Biochemist: The target is the gamma subunit of sarcosine oxidase from unclassified Pelagibacteraceae, or possibly one domain of it: MRDVIRSNDVEIKSSLFQQIIIRGNGDSEFNNTINKLFKLLPPIDNLRIVSNDHNILSKLSYDQWNLLFYKETSDLKITQYIEKLNKTAAILATNYSDAQVFFEIRGQNTFKTLNKLTHFDFREKSFKSMTAAQTLLARIDCTIFKFEDHLLLSCNRSFSDYLEDRLIDAVNF

The starting design is a 71-residue minibinder: MTTIEELKRLVERLREKGLFPELRFDEDDDGDPYVEAYYYVRDANGRRREVGRRFDADDPEDVAALRALAQ

Predicted starting complex, target first:
């Protein structure tokens, strides 16, 4: 994806992740199907993340998992994955790739910068790596995915330009 | 299927390495054995990430991956 902003020991990169929403009950058939296709066992607890070199898989509610793709994957292949997932009666999979935008944020001043836009506590004691949180950032509903050395922020595509402008302001001022 | 005894050995080895595997069986009477595990690995940049895997005893690639993890 496109622009990278680097200032004040913070790097922000916007991107579009291809995304499949997977709904189900987390039973053995559900888990086996996802593991066979993606070599990832879905997280059991809400707001937990697992990942490998190809995918990020998060549990965002009691019956919903989000599957993100690190590497660009053809639209045909995404459709094929959804068809394979939906062959299992316990699974309802939907292509959600165009609904959300993502900002990858790295750097020593990440938490200080984001706290200009939210009172959320990003520190490890309160927000552990490989977990997610849903909160407001610049008054926009965001999902925050925490990894060891960076965050992903996601929001509805309709707020992409606004949130980007708020992030640029926060980095610079 | 001598694989049950090997699976038990591999699970014990994984536990000795500080991982948290579980040996499970499919729900039917003839259920095939498998191992589920959640664990941390390091990615290409040296950063830790959490992985969840199911390893089916009847899948040669899964067995090879499980043996490698247990080493």
């Amino acid at each position: 994806m496109r622009d990278v902003i680097r200032s004040n020991d913070v790097e922000i990169k916007s991107s579009l992740f291809q995304q499949i929403i997977i709904r189900g009950n987390g039973d053995s058939e559900f888990n086996n199907t996802i593991n066979k296709l993606f070599k990832l066992l879905p997280p059991i607890d809400n707001l937990r993340i697992v990942s490998n070199d190809h995918n990020i898989l998060s549990k965002l509610s009691y019956d919903q998992w989000n599957l993100l793709f690190y590497k660009e994957t053809s639209d045909l292949k995404i459709t094929q994955y959804i068809e394979k997932l939906n062959k299992t009666a316990a699974i309802l999979a939907t292509n959600y790739s165009d609904a959300q935008v993502f900002f990858e944020i790295r750097g020593q001043n990440t938490f200080k910068t984001l706290n200009k836009l939210t009172h959320f506590d990003f520190r490890e004691k309160s927000f552990k790596s490989m977990t997610a949180a849903q909160t407001l950032l610049a008054r926009i509903d965001c999902t925050i995915f925490k990894f060891e050395d960076h965050l992903l922020l996601s929001c509805n595509r309709s707020f992409s330009d606004y949130l980007e402008d708020r992030l640029i302001d926060a980095v610079n001022f | 299927m001598t694989t049950i005894e090997e699976l038990k050995r591999l699970v014990e080895r994984l536990r000795e390495k500080g991982l948290f595997p579980e040996l499970r069986f499919d729900e039917d009477d003839d259920g095939d054995p498998y191992v589920e595990a959640y664990y941390y690995v390091r990615d290409a940049n040296g950063r830790r990430r959490e992985v969840g895997r199911r390893f089916d005893a009847d899948d040669p690639e899964d067995v090879a991956a499980l043996r490698a993890l247990a080493q």

Where does it sit?

Structural biologist: All the structures and outcomes here are computed, not measured. The binder's third strand runs along the target, making backbone hydrogen bonds to target L41 and S51. The site includes a polar helix carrying N32, N35 and K36, a hydrophobic stretch with L41, P42, I44, V50 and M130, and the acidic loop residues D53, E148 and D149.

Biochemist: The first mutant combines E50→Y and R54→Q. What do the original residues do, and how does it fare?

Structural biologist: Binder E50 forms a salt bridge with target R48, rests against target V50 and M130, and pairs with the target S51 backbone. Binder R54 contacts target S28, N32 and N35. Predicted affinity increases, and both mutations carry forward. Y50 keeps the same partners but now lies against target R48, while Q54 hydrogen-bonds to target N32 and touches target L41. Elsewhere, binder Y40 gains a hydrogen bond to target R48, and binder D56 loses its salt bridge with target K36. The new ring may cover the hydrophobic patch better, but the credit can't be divided.

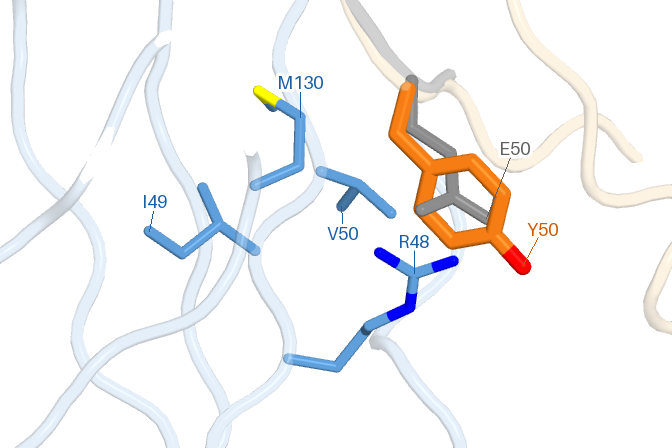
E50→Y, with the old side chain gray, the new one orange, and target R48, I49, V50 and M130 blue. Throughout, dashed lines are the polar contacts of just the one model drawn; only those that persist from model to model count as bonds in the text.

Biochemist: What about D56→Y, further along that strand?

Structural biologist: Binder D56 now has no stable partner on the target. Computed binding goes up sharply, making this the best design so far. Y56 only grazes target N32 and N35, but binder Q54 settles against both and gains a backbone hydrogen bond to N35. The tyrosine may help by seating this end of the strand against the target helix.

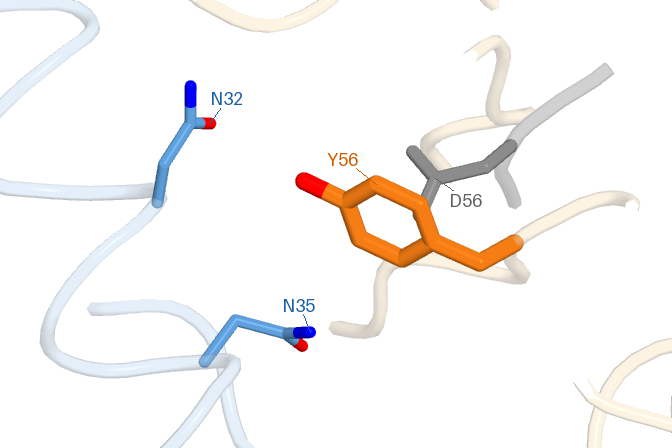
D56→Y beside target N32 and N35.

Biochemist: And Y40→W, in the second strand?

Structural biologist: Binder Y40 hydrogen-bonds to target R48. The mutant outperforms the best design so far in silico, so W40 stays. It gives up that bond and leans on target M130. A broad indole ring is a good partner for methionine, which probably outweighs the lost polar contact.

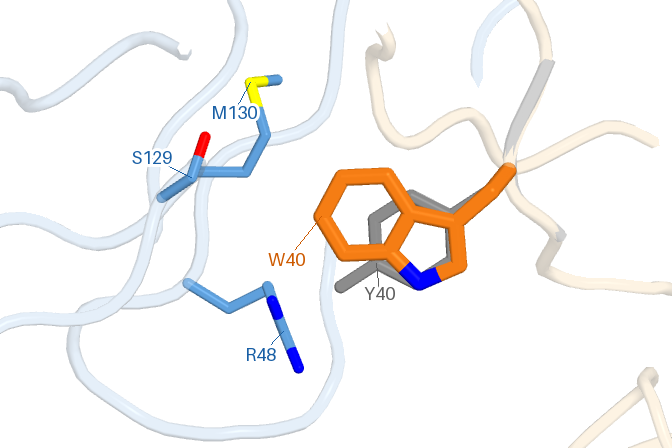
Y40→W with target R48, S129 and M130.

Biochemist: What happens with Q54→D?

Structural biologist: Binder Q54 hydrogen-bonds to target N32 and N35 and touches target L41. Predicted affinity decreases steeply, and glutamine is retained. The mutant has no reliable placement, so its contacts can't be read. Aspartate is shorter and charged, and its side chain can't donate hydrogen bonds, so it probably suits those asparagines poorly.

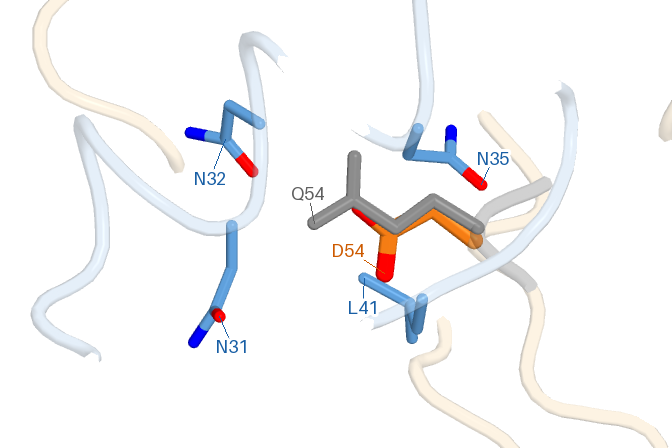
Q54→D with target N31, N32, N35 and L41.

Biochemist: How about R24→F, E36→D and R53→K together?

Structural biologist: There is one in each strand. Binder R24 brushes target S28, binder E36 rests on target L41, and binder R53 skims target N35, K39 and L41. The mutant underperforms badly in silico and is dropped. F24 reaches target I44, D36 still meets target L41, and K53 stays in light contact. However, binder Q54 loses part of its hold on the target helix, and binder D59 loses a salt bridge with target K39. The sheet may shift, though no single mutation can be blamed.

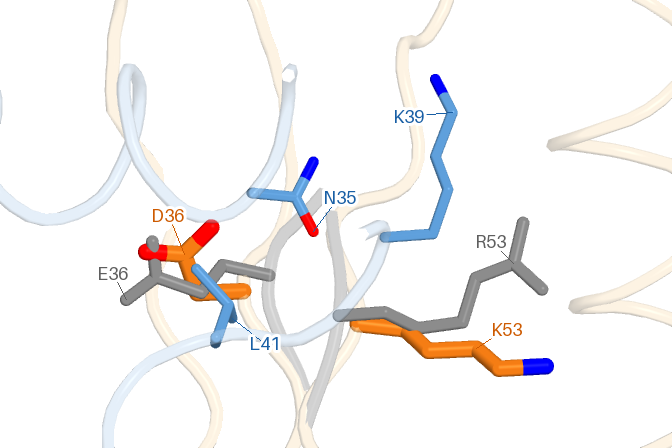
R53→K and E36→D with target N35, K39 and L41.

Biochemist: What do Y34→Q, R47→D and D62→N do?

Structural biologist: Binder Y34 hydrogen-bonds to target N32, binder R47 forms a salt bridge with target D149, and binder D62 grazes target K39. Computed binding goes far down, and none is kept. No dependable bound arrangement emerges. D47 would face target D149 with a like charge, a plausible cause, but the other mutations may contribute.

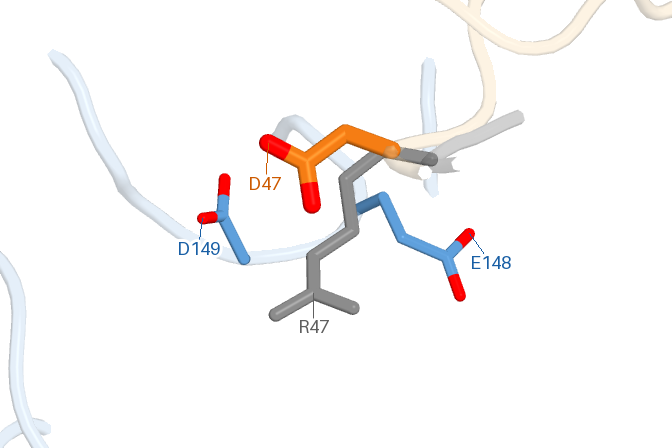
R47→D with target E148 and D149.

Biochemist: And the loop mutations L19→D, P21→E and A44→S?

Structural biologist: None of the original residues touches the target consistently. Predicted affinity increases, and all three carry forward. E21 just reaches target R48, D19 and S44 make no lasting contact, and binder Y38 loses contact with target P43. Attraction between glutamate and arginine might help, but the contacts don't really explain the gain.

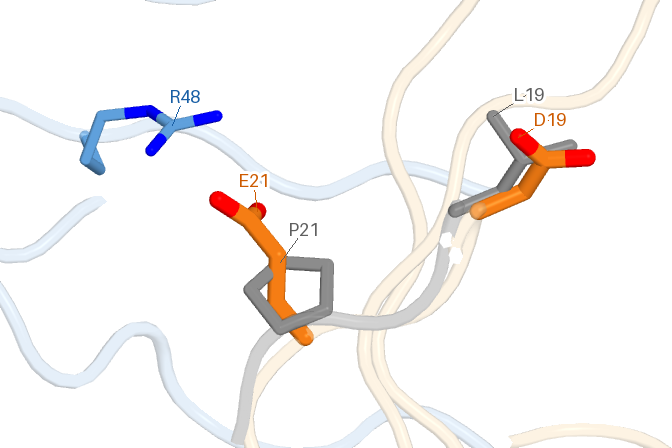
P21→E and L19→D, shown with target R48.

Biochemist: What about R47→N, Y50→V and Y56→N, all in the third strand?

Structural biologist: Binder R47 pairs with target D149, binder Y50 covers target R48, V50 and M130, and binder Y56 now lies against target K36. In silico, this mutant underperforms by a wide margin and is set aside. N47 has a hydrogen bond in place of the salt bridge. V50 keeps its backbone pairing and target M130 but loses target R48 and V50, and N56 has no lasting contact. The shorter side chains probably thin the interface all along the strand, though their effects aren't separated.

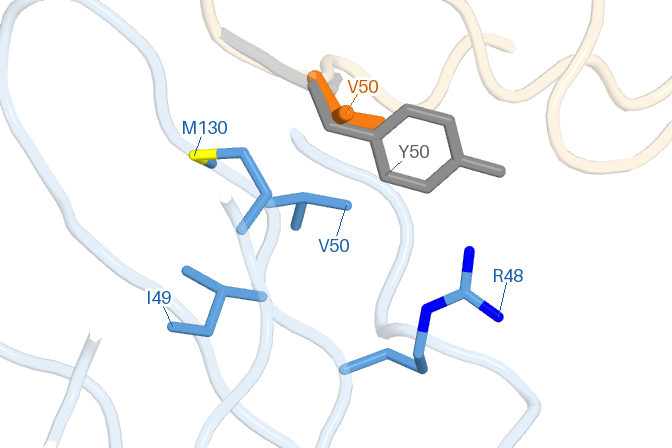
Y50→V with target R48, I49, V50 and M130.

Biochemist: And Y50→L alone?

Structural biologist: Again, the tyrosine spans target R48, V50 and M130. Computed binding goes down, so Y50 stays. Leucine retains the backbone pairing and touches target V50 and M130, but misses target R48, which forms a salt bridge with binder E21. Binder E22 also loses contact with target I44. Hydrophobicity alone seems insufficient here: a flat ring can lie along the arginine as well.

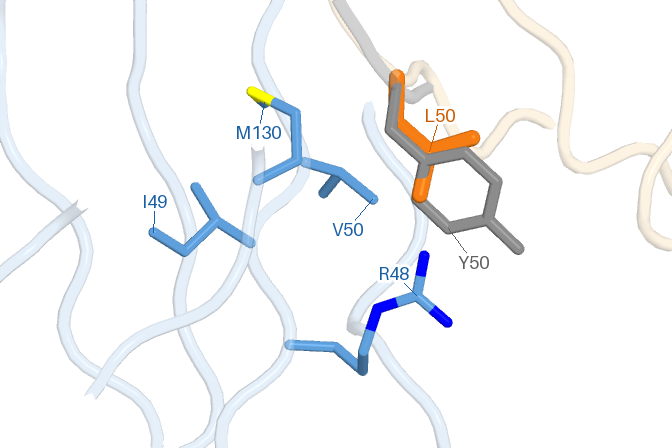
Y50→L with target R48, I49, V50 and M130.

Biochemist: What does V11→I do?

Structural biologist: Binder V11 sits in the first helix, with no regular target contact. Predicted affinity is essentially unchanged, and valine is kept. Isoleucine makes no contact either, so the helix presumably accommodates the extra carbon without disturbing the interface.

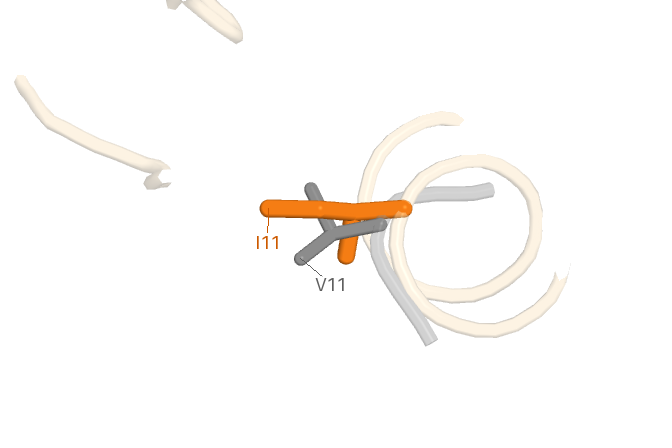
V11→I, with no target residue close enough to draw.

Biochemist: How does R49→I fare?

Structural biologist: Binder R49, in the third strand, lies against target N52 and M130 and forms a salt bridge with target D53. Computed binding stays about level, and the mutation isn't adopted. I49 keeps only target M130. Meanwhile, binder R42 gains a salt bridge with target E148 and binder S44 a hydrogen bond to target D53, although binder D43 also approaches that like charge. The gains and losses may cancel.

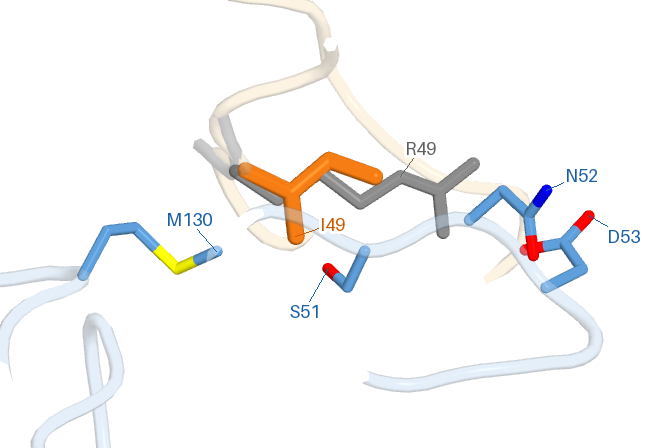
R49→I with target S51, N52, D53 and M130.

Biochemist: What if R49→I comes with R24→K and N45→Q?

Structural biologist: Binder R24 and N45 have no persistent target contacts at this stage, while R49 has those just described. The mutant performs about the same in silico, so the best design so far stands. K24 and Q45 stay off the target, and I49 touches target M130. Binder R42 again pairs with target E148, perhaps making up for the lost salt bridge.

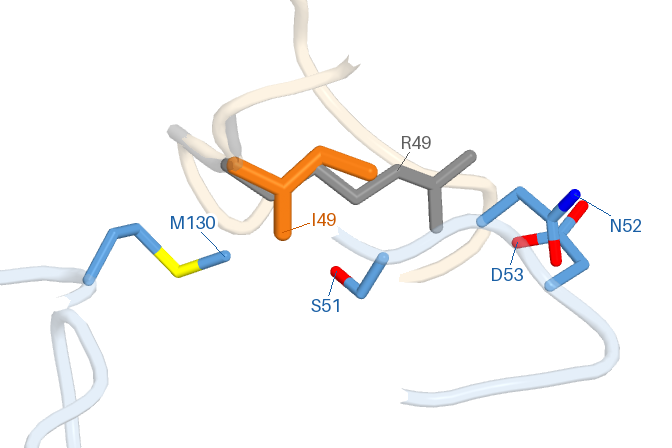
R49→I in this triple mutant, with target S51, N52, D53 and M130.

Biochemist: And R48→K, on the binder?

Structural biologist: Binder R48 touches target E148 and hydrogen-bonds to it through the backbone. Predicted affinity hardly moves, and arginine remains. Lysine preserves both interactions, probably because it is also long and positive, and a backbone bond needs no particular side chain.

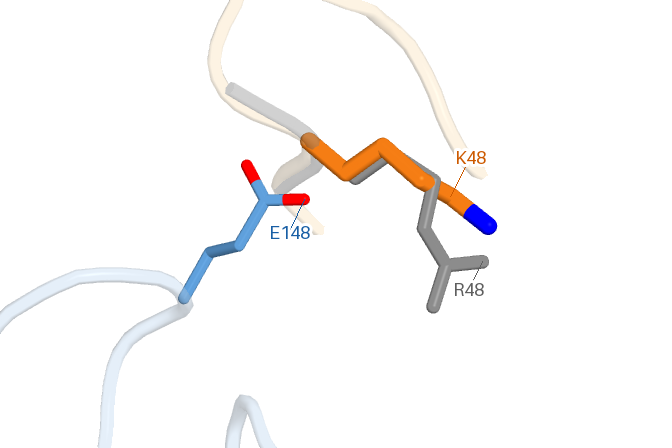
Binder R48→K beside target E148.

Biochemist: What about I4→R and R15→A with R49→I?

Structural biologist: Binder I4 and R15 are first-helix residues without lasting target contacts, and binder R49 meets target N52, D53 and M130. There is no appreciable change in computed binding, and nothing carries forward. R4 and A15 don't engage the target, I49 keeps target M130, and the bridge from binder R42 to target E148 reappears. That recurrence supports the idea of compensation.

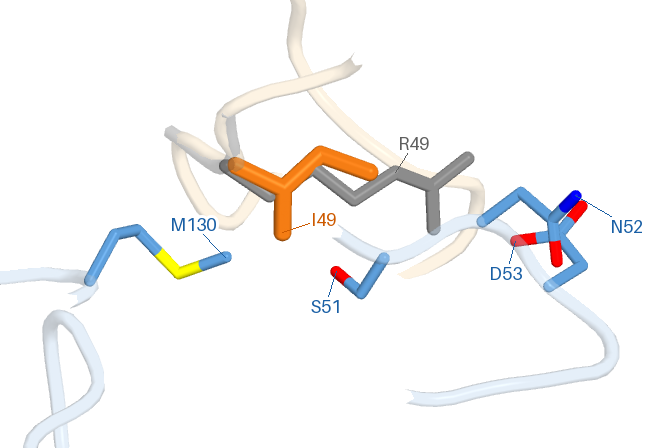
R49→I in this combination, with target S51, N52, D53 and M130.

Biochemist: What happens with R53→T?

Structural biologist: Binder R53 makes only glancing contact with target N35, K39 and L41. Predicted affinity decreases greatly, so arginine stays. Threonine grazes the same residues, and the contacts don't explain the drop. Arginine might support the binder's own sheet or its charge balance. The earlier mutant containing K53 also fell, but it carried other mutations.

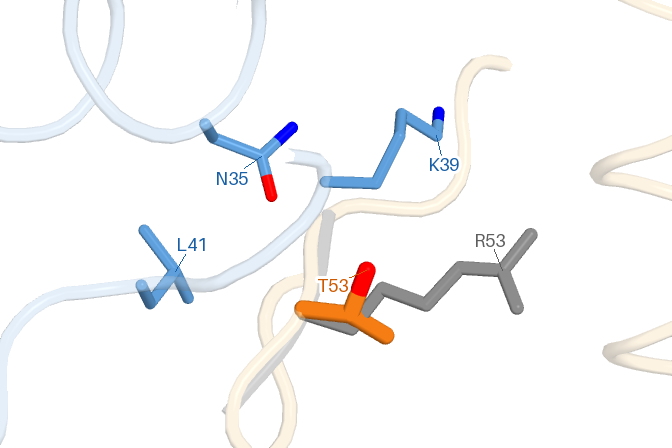
R53→T with target N35, K39 and L41.

Biochemist: And R49→Y?

Structural biologist: This replaces the arginine that touches target N52 and M130 and pairs with target D53. The mutant strongly underperforms in silico and is discarded. Y49 rests against target S51 and M130, without the salt bridge. Isoleucine loses that bridge at no evident cost, so the likelier problem is fitting a bulky, rigid ring here.

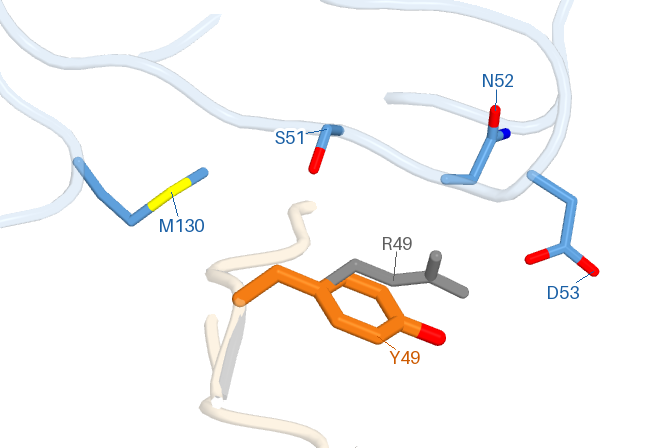
R49→Y with target S51, N52, D53 and M130.

Biochemist: What about G52→M?

Structural biologist: Binder G52 makes a backbone-to-backbone hydrogen bond with target L41. Computed binding goes down drastically, and glycine is kept. The mutant can't be placed on the target with any certainty. Having no side chain probably lets glycine bring the backbones close, where methionine would crowd them apart.

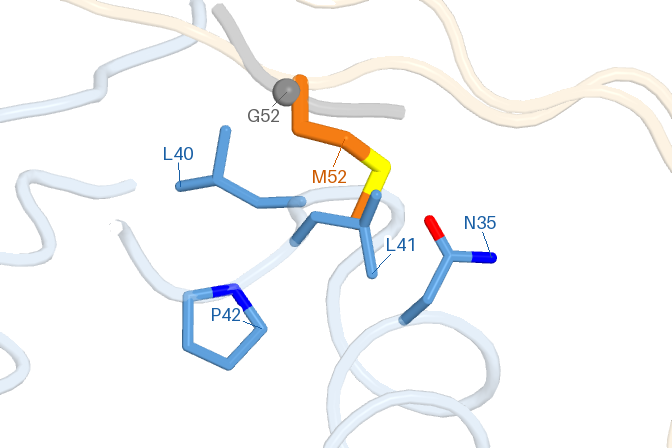
G52→M laid onto the earlier design's pose, with target N35, L40, L41 and P42.

Biochemist: Which design comes out best overall?

Structural biologist: The one carrying L19→D, P21→E, Y40→W, A44→S, E50→Y, R54→Q and D56→Y. It far outperforms the starting design in silico, and its interface is predicted with confidence.

Its sequence is: MTTIEELKRLVERLREKGDFEELRFDEDDDGDPYVEAYYWVRDSNGRRRYVGRQFYADDPEDVAALRALAQ

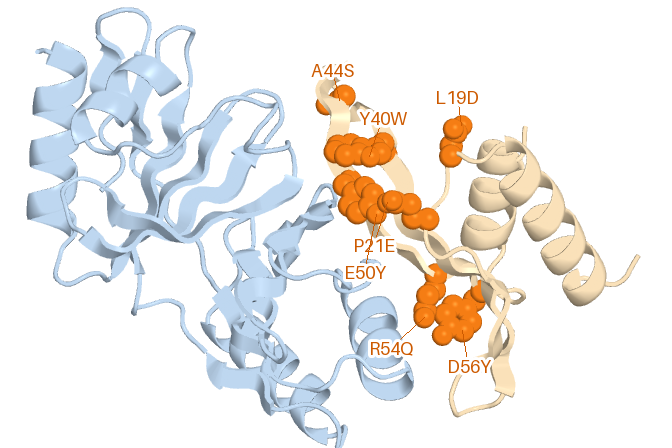
The final complex, with the target pale blue, the binder pale orange, and side chains that differ from the start as orange spheres.

Biochemist: So what does this target want from a binder?

Structural biologist: The predictions favor a strand bonded to the backbones of target L41 and S51, with glycine at binder position 52. Aromatic side chains cover the hydrophobic middle: binder Y50 over target R48, V50 and M130, binder W40 against target S129 and M130, and binder Y38, never varied, over target L41, P42, I44 and V50.

At the target helix, they favor glutamine at binder position 54, hydrogen-bonding to target N32 and N35, and tyrosine at 56, beside target K36. Complementary charges line the edges. Binder R47 and R49 meet target D149 and D53, binder D28 meets target K36, and binder D59 and D62 meet target K39.

On the binder, they tolerate lysine at 48, isoleucine at 49 and the first-helix mutations tried. They disfavor methionine at 52, aspartate at 54, tyrosine at 49, leucine at 50, and threonine in place of R53, despite its light contact. An acidic residue at 47 also looks risky, though that evidence comes only from a combined mutant.